The target is a bacterial EVE domain-containing protein.

Target sequence: MATWLFRGNPRDFDVNAYLQAHRDIRWFVHQQLLIPEMHLGDPVYIWRSDGGFPGTGGIVAHGFLSGPAVVRLDRNFVTWLRKEPNISIPTVLIRLDDIRLTPRSGCLLRTEILQDATLRNLHAISMPSVTNYKLTAVEDARLAQVWEARRLRDL

Starting binder sequence: SKKEEFEKKIKIYEIELKAVKKELDIAMEKWKNGERDGIHELINFLDDEIEGIEDKIILAKIDM

A model of the two together, with the target as the first chain:
């Protein structure tokens, strides 16, 4: 089982609105060599880029791969587009289970990730133009711990 | 000293950051003026470069 980190850029589409409005979403897989390693049930973290709003980027959602990579655009995604996508790029289906779009709702800001001795080495930090990343086992374990620690308690 | 080395790195990154931000301002102005061929892709690329340089500055400050 692998854990994935997928990046979205607010300049391309309204990331917040898409994640808030839909539990079942699709995400482009530009790094297509990773597709054979992607399996149903694999955990996925969503990384929102700053997108022209400095300091706002980071990990804002979690879910699981729920469908294979296919050349298919999500009809719901069209509503939120700010840029015409390359529709020949495959998308995977994700079922979201945890959405935290703000620090108060428990998102993990990029600046906080940089403070962590393990997570500061994420390829999402060193290669911001890449949009699909596979976590190492050490990164996966640490991110799960840090993500859970940021959870707002519901009682 | 190690601190002086990190301070030098930060100054270099800040100069680079200023230059890339200027390029972004120019690209954003072209977009406002109706230019479209490759401009959105250029804006995204420059955003990615800015984020990377900002992160290098933050890491240098942490390590200093």
């Amino acid at each position: 089982m692998a854990t994935w980190l997928f990046r979205g850029n607010p300049r391309d589409f309204d990331v917040n609105a898409y994640l808030q409005a839909h539990r079942d979403i699709r995400w482009f897989v530009h790094q297509q060599l990773l597709i054979p390693e992607m399996h149903l049930g694999d955990p996925v973290y969503i990384w929102r880029s700053d997108g022209g709003f400095p300091g706002t980027g980071g990990i804002v959602a979690h879910g699981f791969l729920s469908g294979p990579a296919v050349v298919r655009l999500d009809r719901n995604f069209v509503t939120w587009l700010r840029k015409e996508p390359n529709i020949s790029i495959p998308t995977v289906l994700i079922r979201l289970d945890d959405i935290r779009l703000t620090p108060r709702s428990g998102c993990l800001l990029r600046t906080e990730i940089l403070q962590d001795a393990t997570l500061r080495n994420l390829h999402a930090i060193s290669m911001p133009s890449v949009t699909n990343y596979k976590l190492t086992a050490v990164e996966d374990a640490r991110l799960a711990q840090v993500w859970e620690a940021r959870r707002l308690r519901d009682l | 000293s190690k601190k002086e080395e990190f301070e030098k790195k930060i100054k270099i990154y800040e100069i680079e950051l200023k230059a890339v931000k200027k390029e972004l301002d120019i690209a954003m102005e072209k977009w406002k003026n109706g230019e479209r061929d490759g401009i959105h892709e250029l804006i995204n690329f420059l955003d990615d470069e800015i984020e990377g340089i900002e992160d290098k500055i933050i890491l240098a400050k942490i390590d200093m």

All structures and binding outcomes described here are computed rather than measured.

The first candidate changes I to Y at position 43, in the binder's second helix, where the isoleucine rests against R11 in a target loop. The mutation is predicted to weaken binding. No reliable pose emerges for the complex, so we can only guess that the larger ring fits poorly beside the arginine. The starting design remains the parent, the best design so far and the one to which the next mutation is applied.

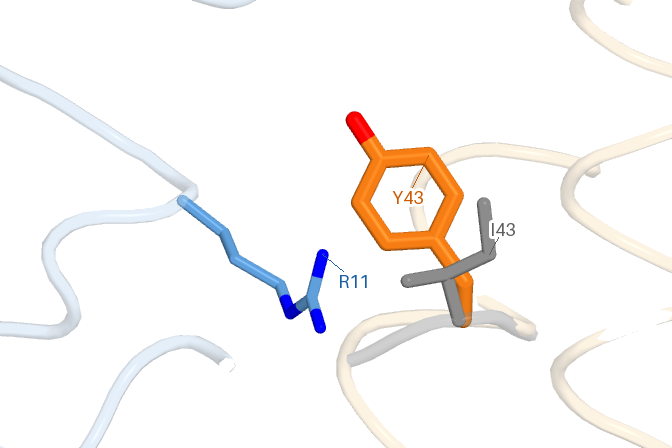
I to Y at position 43 near target R11, with the old side chain in gray, the new one in orange and target residues in blue. Dashes in these pictures mark polar contacts in a single prediction; the text goes by what most predictions agree on, which may be fewer bonds.

Further along the same helix comes D to S at position 55. The aspartate forms a salt bridge with target R110 and lies against both it and L114, on a target helix. This mutation is computed to enhance affinity. Serine hydrogen-bonds to R110 and still touches L114, while binder E51 gains a salt bridge to R110. A small neutral group may sit more comfortably beside the leucine and leave the arginine available to another acid. This candidate becomes the parent.

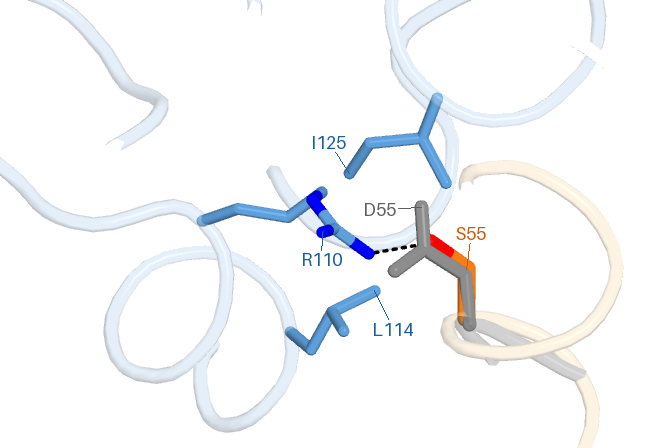
D to S at position 55, with target R110, L114 and I125.

Next is D to Q at position 63, near the end of the second helix, where the aspartate makes a salt bridge with target R120. Predicted binding deteriorates relative to the parent. The model cannot place this variant with confidence. A neutral amide cannot form the salt bridge, but glutamine is also longer, so either difference could matter. D63 stays.

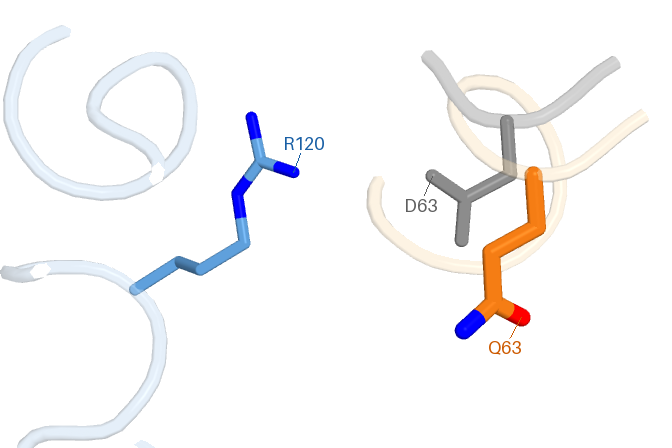
D to Q at position 63, with target R120.

The same aspartate, still paired with target R120, is then changed from D to E at position 63. This is expected to weaken binding, and again there is no dependable pose. Because glutamate keeps the charge, charge alone is evidently not enough. Both replacements are a carbon longer than aspartate, which suggests that reach matters here. The parent is unchanged.

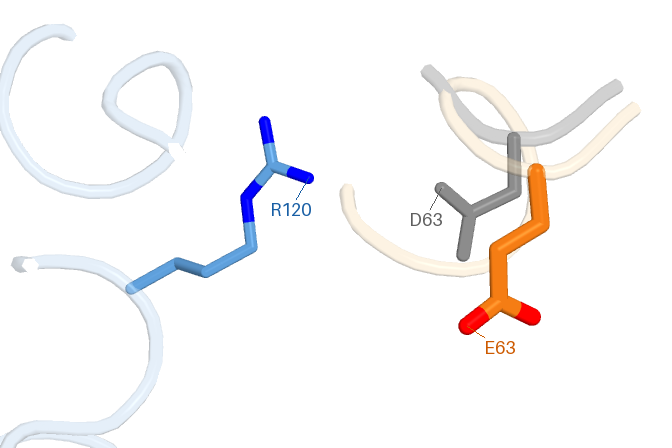
D to E at position 63, with target R120.

The next candidate changes E to K at position 54. This second-helix glutamate forms a salt bridge with target R110 but also sits near the like-charged target D50. The prediction is a large reduction in affinity, with no trustworthy pose. Lysine could in principle pair with D50, but losing the salt bridge and bringing a positive charge up to R110 probably costs much more. E54 is retained.

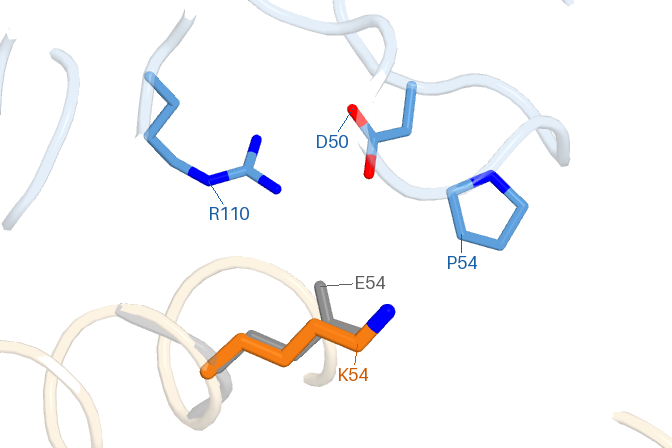
E to K at position 54, with target D50, P54 and R110.

Another mutation on this helix is L to F at position 59, where the leucine nestles against target L114 and R120. Modelled binding falls far below the parent's. The complex is too uncertain to read contacts from, but a plausible explanation is that a broad, rigid ring cannot occupy the space that suits leucine. The parent keeps L59.

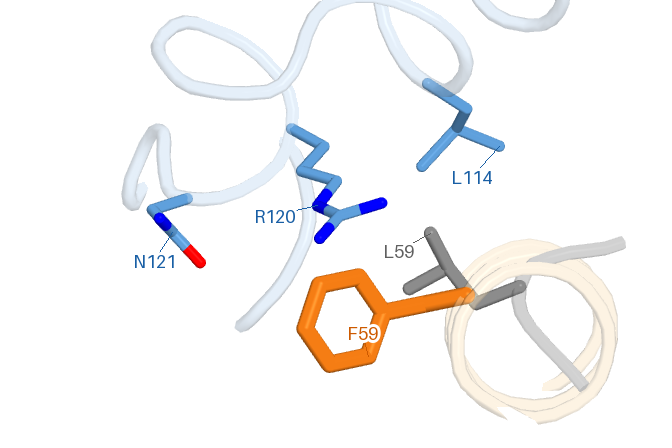
L to F at position 59, with target L114, R120 and N121.

Toward the start of the second helix is H to Y at position 40. In the parent, the histidine hydrogen-bonds to the target loop residues D12 and K83 and leans on K83. The mutation is predicted to weaken binding. Tyrosine lies against target R11 and K83 and hydrogen-bonds to the R11 backbone, but the histidine's hydrogen bonds are gone. The new contacts apparently do not make up for them, and H40 stays.

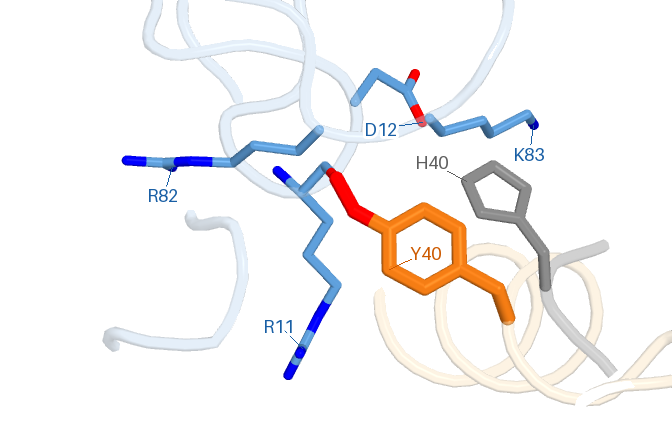
H to Y at position 40, with target R11, D12, R82 and K83.

Now consider E to Q at position 49, a second-helix glutamate with no lasting contact with the target. The calculation rates this mutation as affinity-enhancing. Glutamine makes no lasting contact either, so the contacts do not explain the gain. One possibility is that removing a charge eases repulsion along this very acidic stretch of the binder. The candidate becomes the parent, now carrying S55 and Q49.

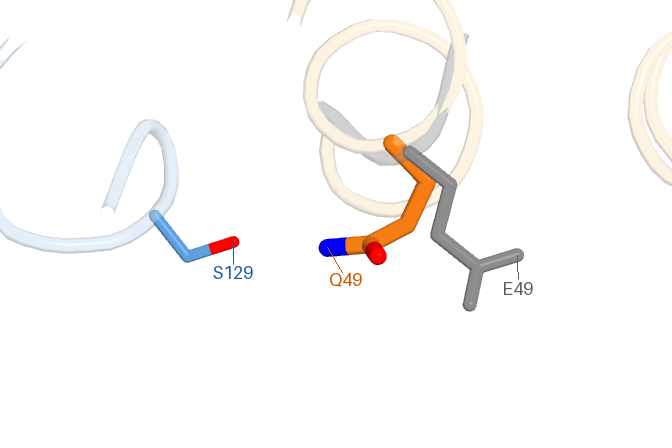
E to Q at position 49, with target S129.

In the binder's first helix, the next candidate changes M to F at position 28, where the methionine only grazes target R11. Computed binding deteriorates compared with the parent. Phenylalanine does settle against R11, so added contact is no guarantee of improvement. The ring might disturb the arginine or the binder's own packing, though the contacts do not show why it loses. M28 is kept.

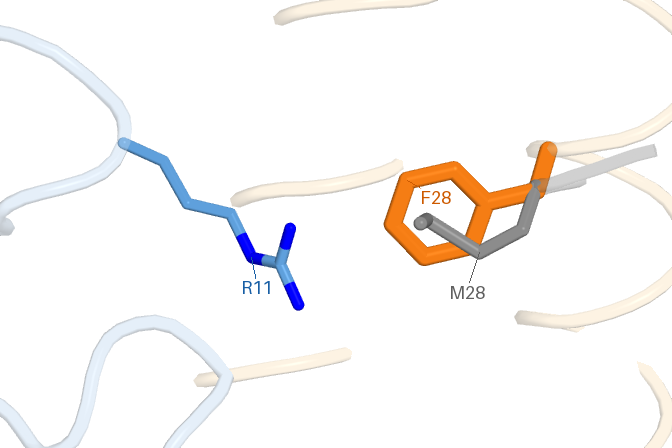
M to F at position 28, with target R11.

Back on the second helix is N to I at position 44. The asparagine touches target R11 and hydrogen-bonds to target D12. This mutation is predicted to improve binding greatly. Isoleucine packs against target N9 and D12, and its neighbours adjust. Binder D47 gains hydrogen bonds to target N9 and the backbone of target G51, binder F45 meets target S129, and binder I43 loses its contact with R11. The nonpolar side chain seems to seat the helix better, more than repaying the lost hydrogen bond. I44 joins S55 and Q49 in the new parent.

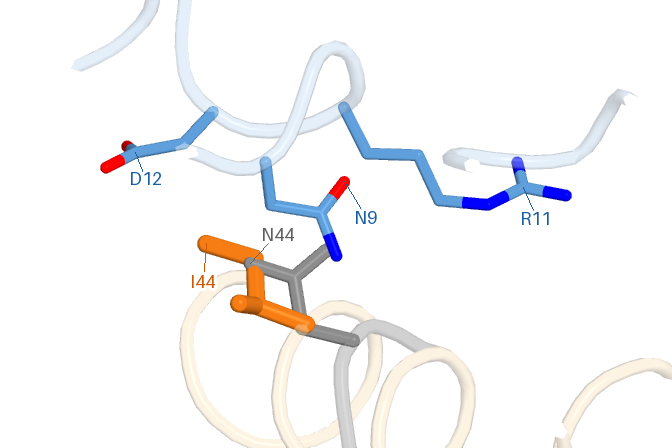
N to I at position 44, with target N9, R11 and D12.

The following candidate changes E to L at position 51, in the middle of the second helix. The glutamate forms a salt bridge with R7 and a hydrogen bond with W47, both on target strands. It also hydrogen-bonds to the backbone of target D50, despite the nearby like charge, and lies against D50 and R110, with its own backbone hydrogen-bonded to R110. The expected effect is a severe loss of affinity. No convincing pose is found, probably because leucine cannot supply any of the side chain's polar interactions. E51 stays.

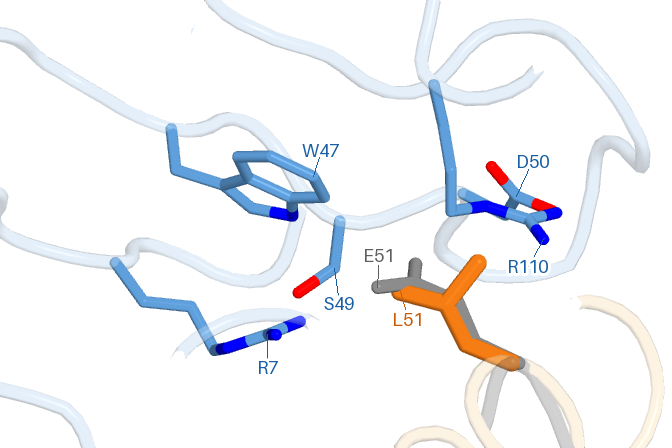
E to L at position 51, laid onto the parent's pose, with target R7, W47, S49, D50 and R110.

The mutation S to D at position 55 restores the starting residue in the current parent, where serine hydrogen-bonds to target R110 and touches L114. Predicted binding drops relative to the parent. Aspartate recovers its salt bridge and keeps the L114 contact, but binder E51 loses its backbone hydrogen bond to R110 and picks up contact with target S49. As in the earlier comparison, an acid here seems to change how R110 meets E51, so a salt bridge need not be a net gain. Serine is retained.

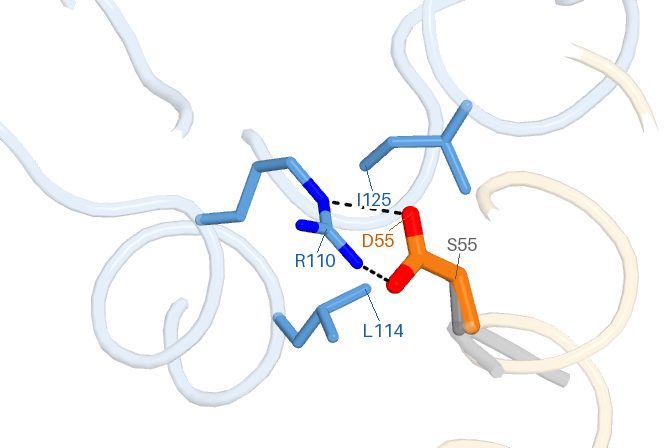
S to D at position 55, with target R110, L114 and I125.

Next comes Q to I at position 49, where the glutamine now just brushes P128 and S129 in a target loop. The mutation is predicted to have essentially no effect on binding. Isoleucine brushes the same residues. Since a polar and a nonpolar side chain fare alike, the earlier gain may have come from removing glutamate rather than from anything special about glutamine. The parent keeps Q49.

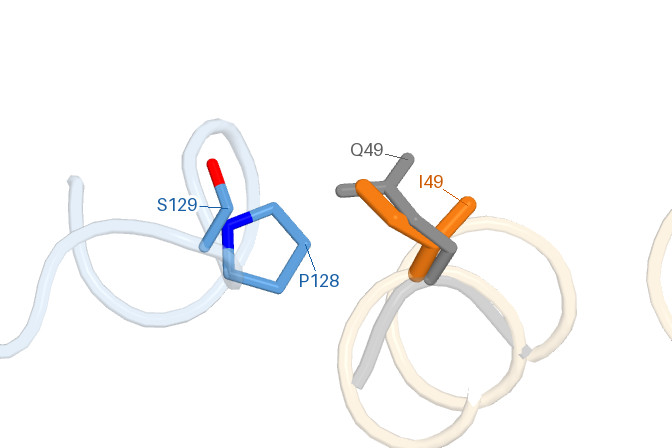
Q to I at position 49, with target P128 and S129.

Another candidate changes E to R at position 51, replacing the glutamate that engages target R7, W47, D50 and R110. This is computed to be strongly affinity-reducing, and the binder cannot be placed reliably. Although target D50 offers a negative charge, arginine would also bring a bulky positive group close to R7 and R110. Together with the leucine result, this suggests that the site needs an acid able to accept hydrogen bonds. The parent is unchanged.

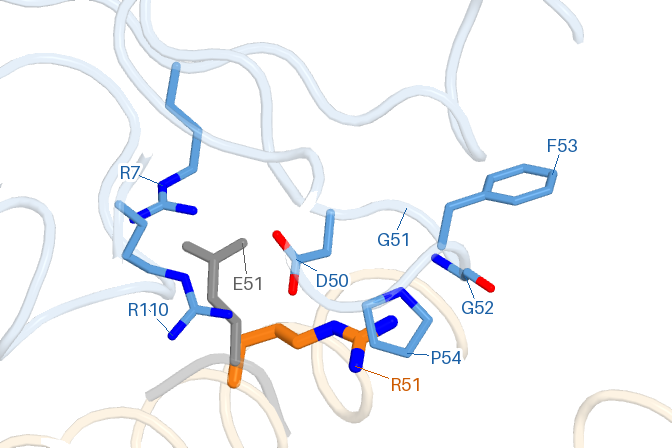
E to R at position 51, laid onto the parent's pose, with target residues including R7, D50 and R110.

On the first helix, the next mutation is L to I at position 24, where the leucine makes only glancing contact with target R11. Modelled binding holds about steady against the parent. Isoleucine touches R11 just as lightly, as one might expect for similar side chains at the edge of an interface. L24 stays.

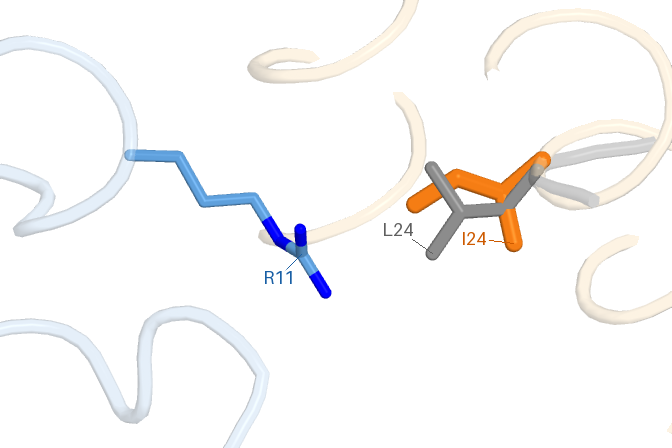
L to I at position 24, with target R11.

Returning to the second helix, we have D to N at position 47. The aspartate forms a salt bridge with target R11, lies against R11 and G51, and hydrogen-bonds to target N9 and the backbone of target G51 and G52. The mutation is predicted to weaken binding sharply. Asparagine holds only R11, through packing and a hydrogen bond. Binder H40 trades its hydrogen bond with target D12 for one to the R11 backbone, and binder D48 loses its salt bridge with target R7. Because the two side chains are nearly the same size, the charged carboxylate is probably what organises this network. D47 is kept.

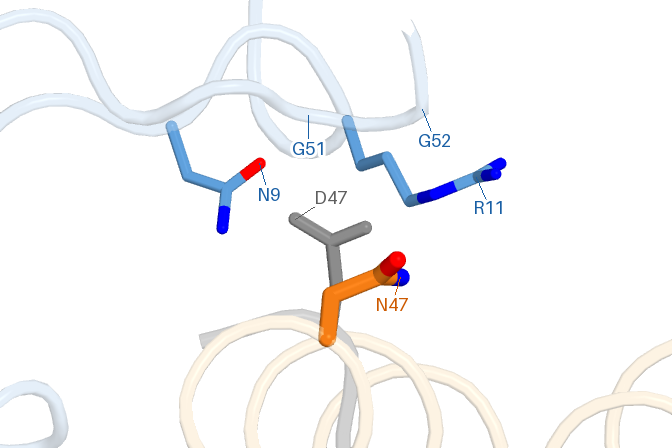
D to N at position 47, with target N9, R11, G51 and G52.

The next candidate changes S to M at position 55, replacing the serine that hydrogen-bonds to target R110 beside L114. The calculation indicates a large loss of affinity. Methionine reaches target W47, R110, L114 and I125, but gives up the hydrogen bond. Binder E51 gains contact with target S49 and stops packing against R110, H40 loses its hydrogen bond to target D12, and I62 comes away from target Q115. Losses at both ends of the helix suggest that the longer side chain shifts it out of position. Serine stays.

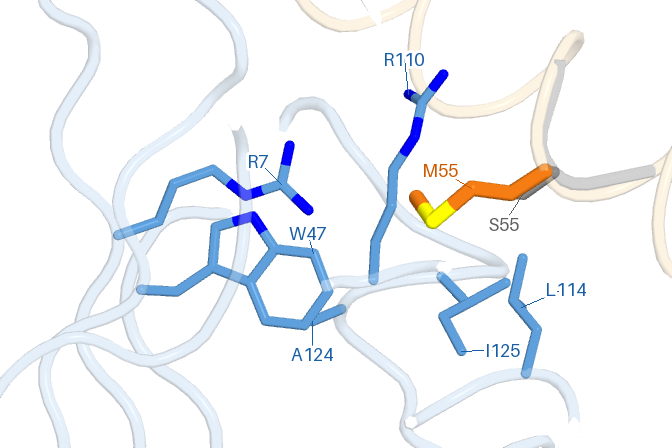
S to M at position 55, with target residues including W47, R110, L114 and I125.

The same serine, next to target R110 and L114, is also changed from S to R at position 55. Predicted binding deteriorates steeply from the parent's, and no credible pose results. Arginine probably adds repulsion from R110 to the problem of bulk. Of the residues tried here, the smallest fares best, and the parent keeps it.

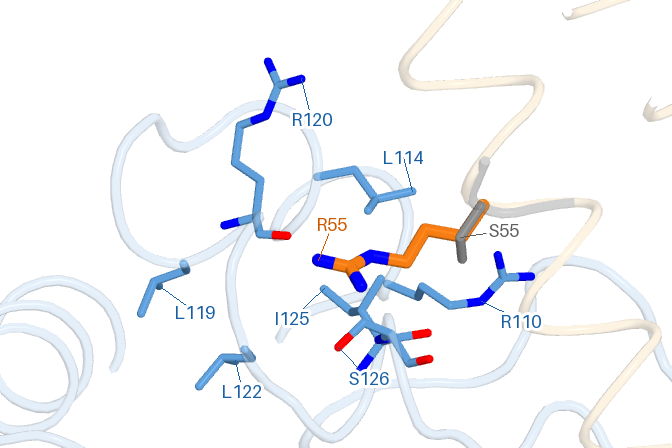
S to R at position 55, laid onto the parent's pose, with target residues including R110, L114, R120 and I125.

The best design overall carries D to S at position 55, E to Q at position 49 and N to I at position 44. It is predicted to bind far better than the starting design, with a confidently modelled interface.

Final binder sequence: SKKEEFEKKIKIYEIELKAVKKELDIAMEKWKNGERDGIHELIIFLDDQIEGIESKIILAKIDM

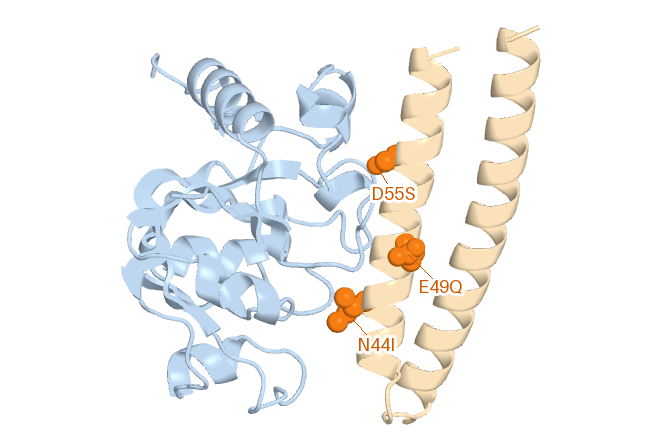
The whole final complex, with the target in pale blue, the binder in pale orange and side chains that differ from the start as orange spheres.

For this target, the predictions favor a helix that presents well-placed acids to a surface rich in arginine. Binder D47 meets target R11 and the loop backbone at G51 and G52, E51 meets R7 and W47, E54 meets R110, and D63 meets R120. The replacements tried at positions 47, 51 and 54 are all very costly, and at position 63 even glutamate falls short. Binder E41 and D48 add salt bridges to target K83 and R7, although neither position was varied.

Between the acids, the predictions favor side chains of the appropriate size. These are histidine at position 40 for hydrogen bonding to target D12, isoleucine at 44 against target N9 and D12, a small neutral serine at 55 beside R110, and leucine at 59 against L114 and R120. The untested F45, I58 and I62 supply further packing. Position 49 does better uncharged, and position 24 accepts a conservative swap.

The changes to avoid are positive charges facing R7 or R110, bulk at position 55, extra acids at 49 or 55, and larger aromatic rings at 28, 40, 43 or 59. Even when such a change adds a contact, it can cost more in predicted affinity than it brings.